# An antibody Fv against a 2Fe-2S ferredoxin-type protein

An arginine stood at the heart of the site, where a loop of the target ran into a strand. In the starting model, it paired with an antibody aspartate and was touched by both the heavy chain (HC) and the light chain (LC). The target was a 2Fe-2S ferredoxin-type domain-containing protein from Acidobacteriota.

Target sequence: MAAPTTLFRPFTRLVKITILGKEFEVPENNPLLRCFQYLAPEAISYGRFCWNGECQSCRISFDLGDESASRAAISCKLMVQDGMRINGLTSEIRYGLRTLDLPKADE

Starting Fv: VH: EVKLLESGGGLVKPGGSLKLSCTASGITFSKYGMSWVRQIPEKRLEWVASIGFDGDIEYPDSVAGRFTISRDNVRNILYLQMSSLRSEDTALYYCARDPGLVYWGQGTLVTVSS VL: DIVMTQAAFSNPVTLGTSASISCRSTKSLLFNESINRLYWYLQKPGQSPQLLIYQATKRFSGVPNRFSSSGSGTDFTLRISRVEAEDVGVYYCAQDYDLPFTFGGGTKLEIK

This is the structural model for those sequences.
């Protein structure tokens, strides 16, 4: 089934995030799961995600730098912001992002 | 130095309304989500509301429909509008900065009593 | 809702010795086999809570290394080596694994 990439909210800029320590540039004004889809369109589009906040498949843990702690959030509803650092991913997201050469556990 | 200061607490009758404020300084307020947490004296803490940097809002069932969290990113103020107050809403109300509730204010006392 | 359970009092401790405070949850807080969604807060007498530990094991900035935390899933322990007078207060665990976010009932640390 074709990926729903046409559902991106309008953006004119990319913002910088890190995923498990690796930097990426992703569309502003979009939920984080949509930003994961931007980075890995096929795998994320065909992943088992509800895209409506009802399931837990898109959960992540993030922080905003040295003056914050982390918290959990569901990436299908969490709007991306510059400097967001993604420290934990569900198995579904990690598999969907497998082409990004993310660090393995304990690497 | 980050400072959070709550205000607006007081004595109110059951069924009444009250609006709390939390003034933030020493941070880029618009960057961060904020939460309200309450503490019943000599009792546990209870999460009451959260608002994201972009305005996304969550409430527990105990206050949903009665409380409204909001923010003014120009004035750096977090609000909690409380209505249909009950005696069990009596507590010290803190604001705290997300992620992880790393900074807390001193709290403002709300007493709901006949 | 996830219930977080703590004993109301710790074993009283002598200054300079170690203390342990336990927390249990009714549901595993282990997020995707890597991150426990558990926090520890300290509320000193007359003060608001302050964050000590997040993700079950990470000390927040400025927290002394004599505070440490261990555990996974449903059982967690905060340890304080070389307890100091300033450590007196109530220790709360909390979870953000599921909504609603919930806190334990608190454990009061007492010095002999």
């Amino acid at each position: 089934m074709a990926a729903p990439t046409t559902l991106f909210r309008p953006f004119t800029r990319l913002v910088k995030i890190t995923i498990l320590g690796k930097e990426f540039e992703v569309p502003e004004n979009n939920p984080l799961l949509r930003c994961f889809q931007y980075l890995a369109p096929e795998a994320i589009s065909y992943g088992r995600f509800c895209w409506n906040g009802e399931c837990q498949s898109c959960r992540i843990s993030f922080d905003l730098g040295d003056e914050s702690a982390s918290r959990a959030a569901i990436s299908c509803k969490l709007m991306v912001q510059d400097g967001m650092r993604i420290n934990g991913l569900t198995s579904e997201i990690r598999y969907g992002l497998r082409t990004l050469d993310l660090p393995k556990a304990d690497e | 130095e980050v400072k959070l200061l709550e205000s607006g607490g007081g004595l109110v009758k059951p069924g009444g309304s009250l609006k709390l404020s939390c003034t933030a300084s020493g941070i880029t307020f618009s960057k961060y989500g904020m939460s309200w947490v309450r503490q019943i004296p000599e009792k546990r803490l209870e999460w009451v509301a959260s608002i994201g940097f972009d305005g996304d809002i969550e409430y527990p069932d105990s206050v949903a429909g009665r409380f409204t969290i909001s923010r003014d990113n120009v004035r750096n103020i977090l609000y909690l509008q409380m209505s249909s107050l009950r005696s069990e809403d009596t507590a010290l109300y803190y604001c705290a900065r997300d992620p992880g509730l790393v900074y807390w204010g001193q709290g403002t006392l709300v007493t709901v009593s006949s | 809702d996830i219930v977080m359970t703590q004993a109301a009092f710790s074993n009283p401790v002598t200054l300079g010795t170690s203390a342990s405070i336990s927390c249990r949850s009714t549901k595993s807080l282990l997020f995707n086999e890597s991150i426990n969604r558990l926090y520890w807060y300290l509320q000193k007498p007359g003060q608001s809570p302050q964050l000590l530990i997040y993700q079950a094991t990470k000390r927040f900035s400025g927290v002394p290394n004599r505070f440490s935390s261990s555990g996974s899933g449903t059982d967690f322990t905060l340890r304080i080596s070389r307890v100091e007078a300033e450590d007196v207060g109530v220790y709360y665990c909390a979870q953000d694994y599921d909504l609603p976010f919930t806190f334990g009932g608190g454990t009061k640390l007492e010095i002999k």

All structures and effects on binding here came from computation, not experiment. Numbering is sequential along each chain. Each round was compared with the reference, the best design up to that point.

## Round 1: HC R97Q and LC R37F

When it came to HC R97Q with LC R37F, predicted binding got much worse. HC R97, in CDR-H3, had hydrogen-bonded to the backbone of target E67. LC R37, in CDR-L1, had bonded to target S61 and S70 and lain against the central arginine, R71. The variant could not be placed reliably, and neither mutation could be blamed alone.

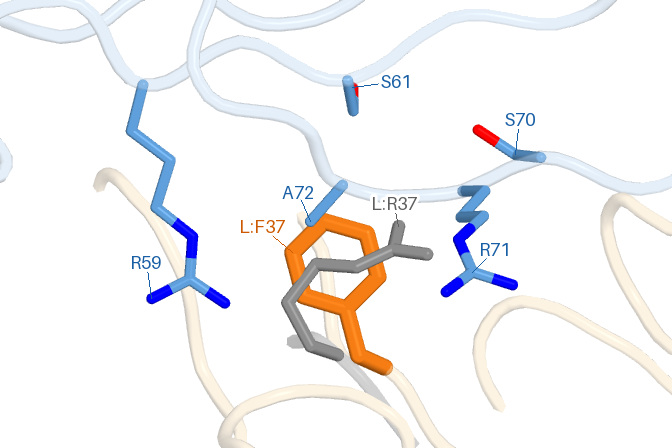
LC R37F near target S61, S70 and R71, with the old side chain gray, the new one orange and target residues blue. In every panel, a dashed line is a polar contact in that particular model; the discussion ignores those that don't recur across predictions.

## Round 2: LC Y54R

What LC Y54R did to predicted binding was weaken it sharply. This framework tyrosine had rested on target A69 and S70. A flexible, charged arginine probably made a poor substitute for a flat ring over such small residues, although no dependable model emerged to show it.

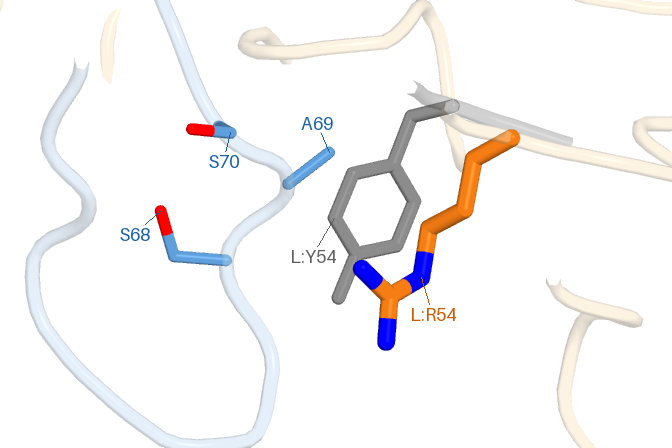
LC Y54R beside target S68, A69 and S70.

## Round 3: HC Y103W

HC Y103W, when placed in the reference, shifted predicted binding very unfavorably. The CDR-H3 tyrosine had only grazed target E67, and the variant's binding geometry was uncertain. So faint a contact did not explain the loss.

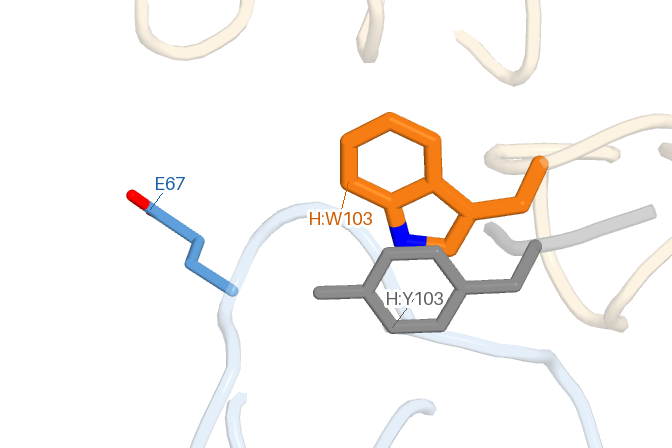
HC Y103W near target E67.

## Round 4: LC F31S

With LC F31S, modelled binding became far worse. The CDR-L1 phenylalanine had covered target strand residues R59, I60, S61, G88 and L89, along with neighboring T90. Serine was presumably too small and polar to cover this patch, though the variant yielded no trustworthy pose.

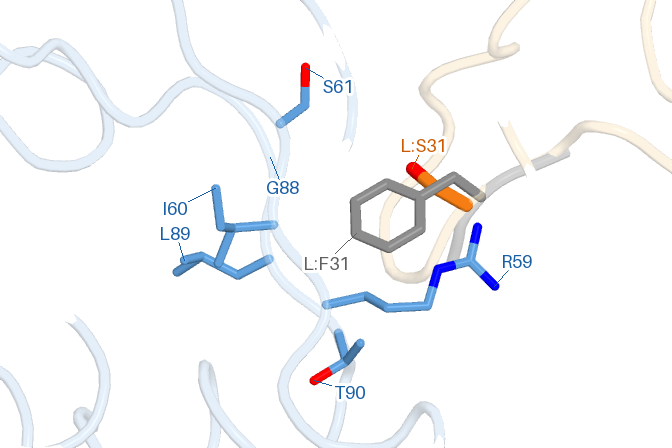
LC F31S, laid onto the earlier design's pose, with target R59 to S61 and G88 to T90.

## Round 5: HC D54L

The predicted effect of HC D54L was to weaken binding greatly. The CDR-H2 aspartate had lain against target M79. Leucine might seem a natural partner for methionine, but the complex could no longer be modelled with confidence. The aspartate may have mattered for its polarity or for the shape of its loop.

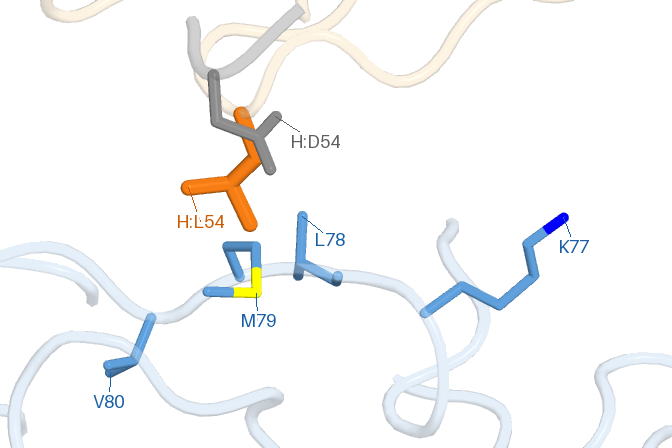
HC D54L, laid onto the earlier design's pose, beside target K77 to V80.

## Round 6: LC D98E

Placed in the reference, LC D98E left predicted binding about where it was. Neither acid held a persistent target contact from this CDR-L3 position, although LC F60 lost touch with target S68. The charge was preserved, and the extra length apparently added nothing. The aspartate stayed.

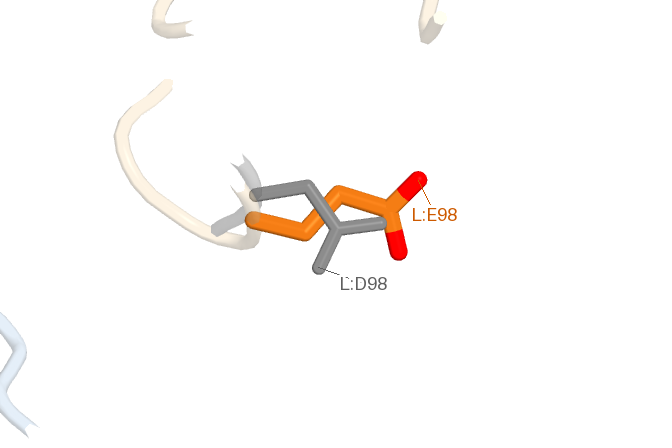
LC D98E, with no target residue close enough to be drawn.

## Round 7: LC R37L

As for LC R37L, predicted binding got better. Leucine gave up the arginine's hydrogen bonds to target S61 and S70 and its contact with R71, settling against A72 instead. LC Q55 picked up a bond to target S61, while HC P99 and LC N32 lost some packing. Removing a positive charge near target R59 and R71 plausibly outweighed those losses. This variant became the reference.

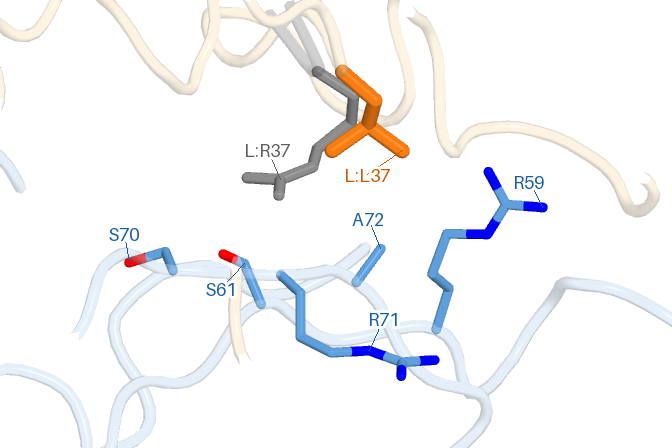
LC R37L among target R59, S61, S70, R71 and A72.

## Round 8: HC F53H

What HC F53H did to computed binding was strengthen it. Like phenylalanine, the CDR-H2 histidine lay against target M79 and Q81, but it also hydrogen-bonded to Q81 and the M79 backbone. Its ring nitrogens seemed to satisfy polar groups that a phenyl ring could only cover. The mutation was carried forward.

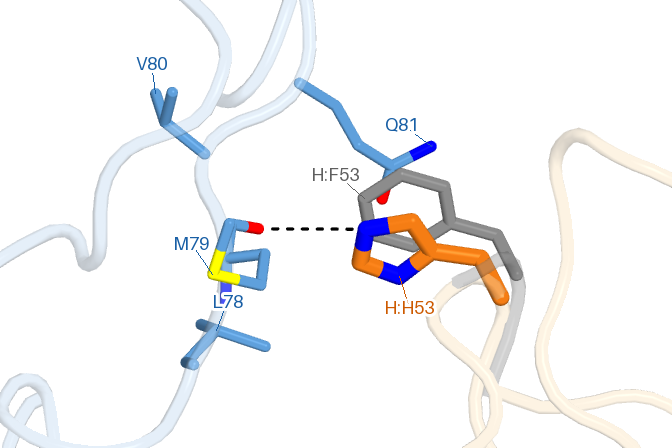
HC F53H beside target M79 and Q81.

## Round 9: LC F31E

Introduced into the reference, LC F31E shifted predicted binding steeply downward. Glutamate formed a salt bridge with target R59 but abandoned I60, G88, L89 and T90. New contacts from HC Y103 and LC N32 did not rescue it. An ion pair was apparently poor compensation for broad nonpolar coverage.

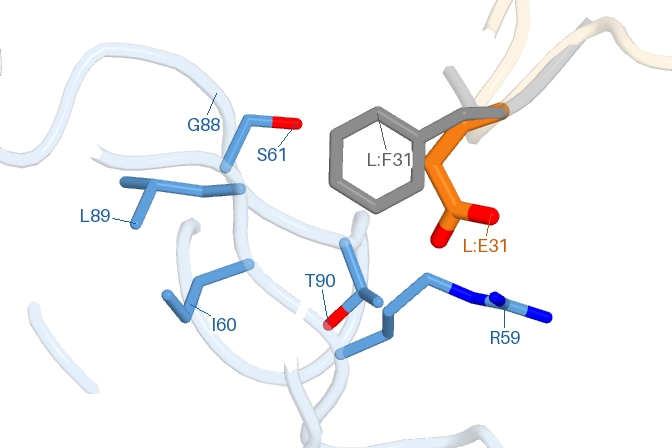
LC F31E with target R59 to S61 and G88 to T90.

## Round 10: LC D96E

When it came to LC D96E, predicted binding stayed about the same. The longer CDR-L3 side chain exchanged a hydrogen bond to the target A72 backbone for packing and a salt bridge with R71. Meanwhile, LC D98 lost a salt bridge that it had by then formed with target R59. Gains and losses seemed to cancel, and the reference was unchanged.

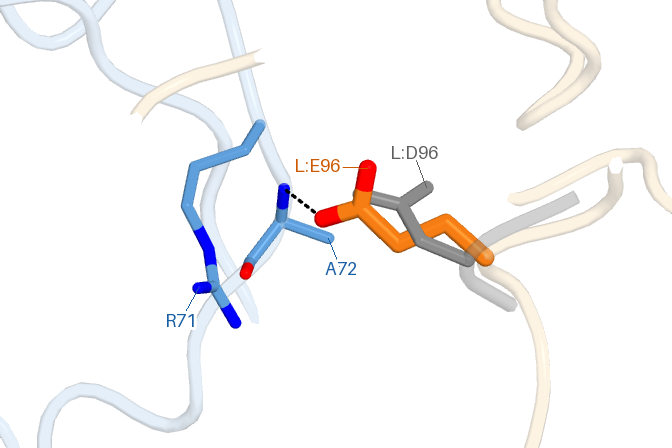
LC D96E beside target R71 and A72.

## Round 11: LC F31Y

The effect of LC F31Y was to weaken predicted binding severely. Tyrosine still touched target R59, I60 and G88 and added S61, but it lost L89 and T90 and made no hydrogen bond to the target. As with serine and glutamate, a polar group appeared ill suited to this patch.

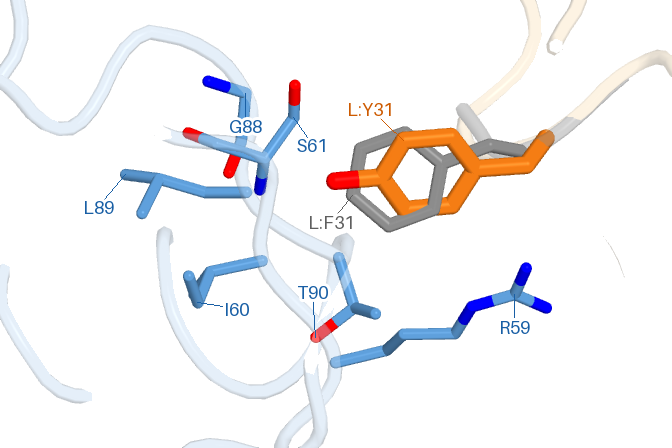
LC F31Y with target R59 to S61 and G88 to T90.

## Round 12: LC Q55T

LC Q55T, set into the reference, left modelled binding essentially where it was. The CDR-L2 glutamine had hydrogen-bonded to target S61 and N87 and leaned on S70, whereas the shorter threonine merely brushed S70. LC D96 and F101 gained contacts with target R71, perhaps in compensation, while LC D98 lost its salt bridge to R59. Glutamine was retained.

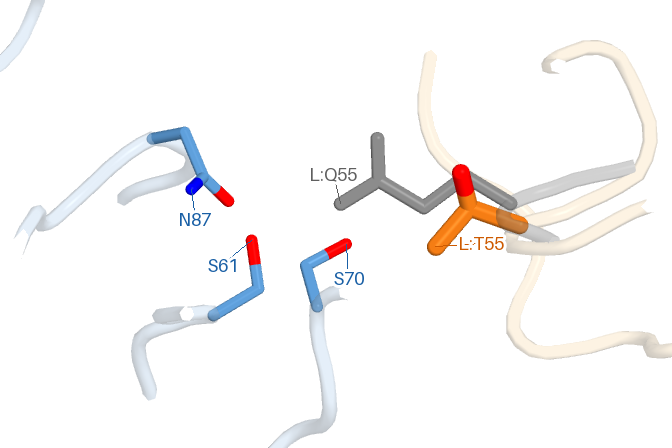
LC Q55T near target S61, S70 and N87.

## Round 13: HC P99D and LC F31L

With HC P99D and LC F31L together, predicted binding improved. In CDR-H3, aspartate surrendered proline's packing against target F62, L64 and R71. It kept the backbone bond to A69, added another to S70 and hydrogen-bonded to S68. Unlike proline, it had a backbone NH to offer, which may have helped.

LC L31 preserved nonpolar coverage of target R59, I60, G88 and L89, though not T90, and LC Y97 gained a hydrogen bond to R59. Both mutations entered the reference, their separate contributions unknown.

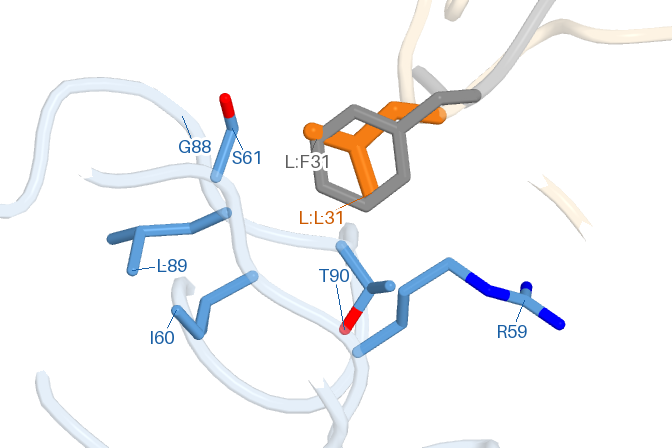
LC F31L with target R59 to S61 and G88 to T90.

## Round 14: LC L37R

What the reversion LC L37R did to predicted binding was weaken it greatly. Arginine recovered its hydrogen bonds to target S61 and S70 and lay against R71 and A72, but LC Y54 and Q55 lost their packing on S70. The result agreed with round 7: a long cation near the target's arginines probably cost more than its bonds returned.

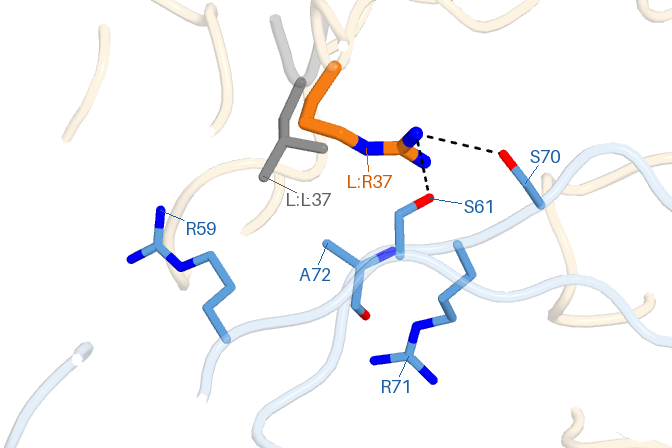
LC L37R among target R59, S61, S70, R71 and A72.

## Round 15: HC R97E

Added to the reference, HC R97E shifted predicted binding strongly for the worse. The hydrogen bond to the target E67 backbone vanished, with no lasting contact in its place, and LC D96 and Y97 also lost contacts. Glutamate could not donate that bond and may have been repelled by target E67. Losing this arginine might also have contributed in round 1.

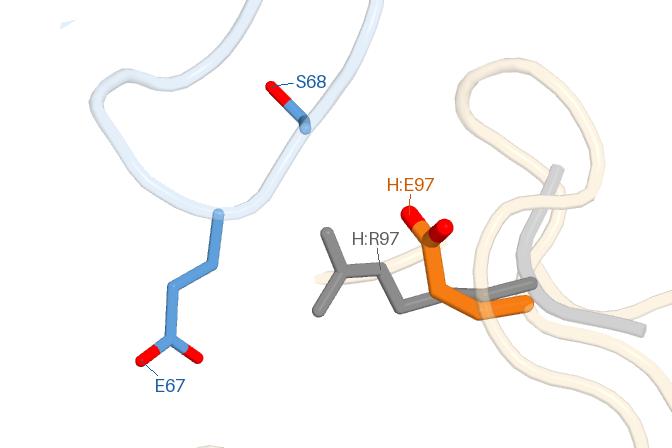
HC R97E near target E67 and S68.

## The final design

The best design was that of round 13, carrying HC F53H, HC P99D, LC F31L and LC R37L. It was predicted to bind far better than the starting Fv, with a confidently modelled interface.

Final Fv: VH: EVKLLESGGGLVKPGGSLKLSCTASGITFSKYGMSWVRQIPEKRLEWVASIGHDGDIEYPDSVAGRFTISRDNVRNILYLQMSSLRSEDTALYYCARDDGLVYWGQGTLVTVSS VL: DIVMTQAAFSNPVTLGTSASISCRSTKSLLLNESINLLYWYLQKPGQSPQLLIYQATKRFSGVPNRFSSSGSGTDFTLRISRVEAEDVGVYYCAQDYDLPFTFGGGTKLEIK

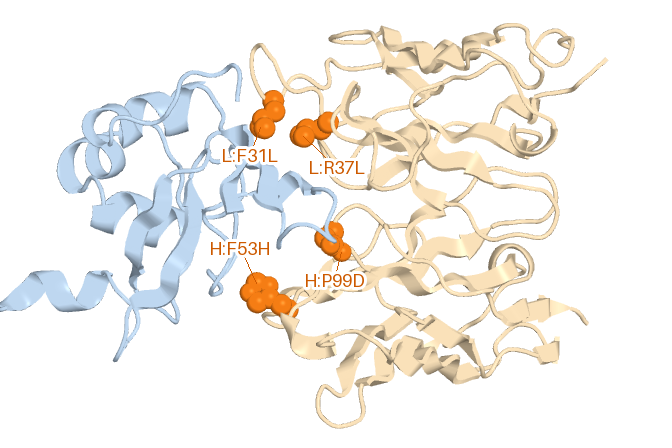
The final complex, with the target pale blue, the binder pale orange and side chains that differ from the start shown as orange spheres.

## What the target wanted from a binder

Along the target's strands, the predictions favored a nonpolar side chain at LC 31, phenylalanine or leucine, over R59, I60, G88 and L89. They also preferred leucine to arginine at LC 37, against target A72. The target's arginines were met by acids, with HC D98 pairing with R71 and LC D98 with R59.

At the target loop from E67 to S70, the favored design bonded to the backbone through HC R97, HC D99 and LC Y39, and laid the LC Y54 ring over A69 and S70. Around target M79 and Q81, the predictions favored hydrogen-bonding side chains, namely histidine at HC 53 and aspartate at HC 54.

Glutamate at LC 96 or 98 and threonine at LC 55 were tolerated without predicted gain. The predictions argued against polar residues at LC 31, arginine at LC 37 or 54, glutamate at HC 97, leucine at HC 54 and tryptophan at HC 103.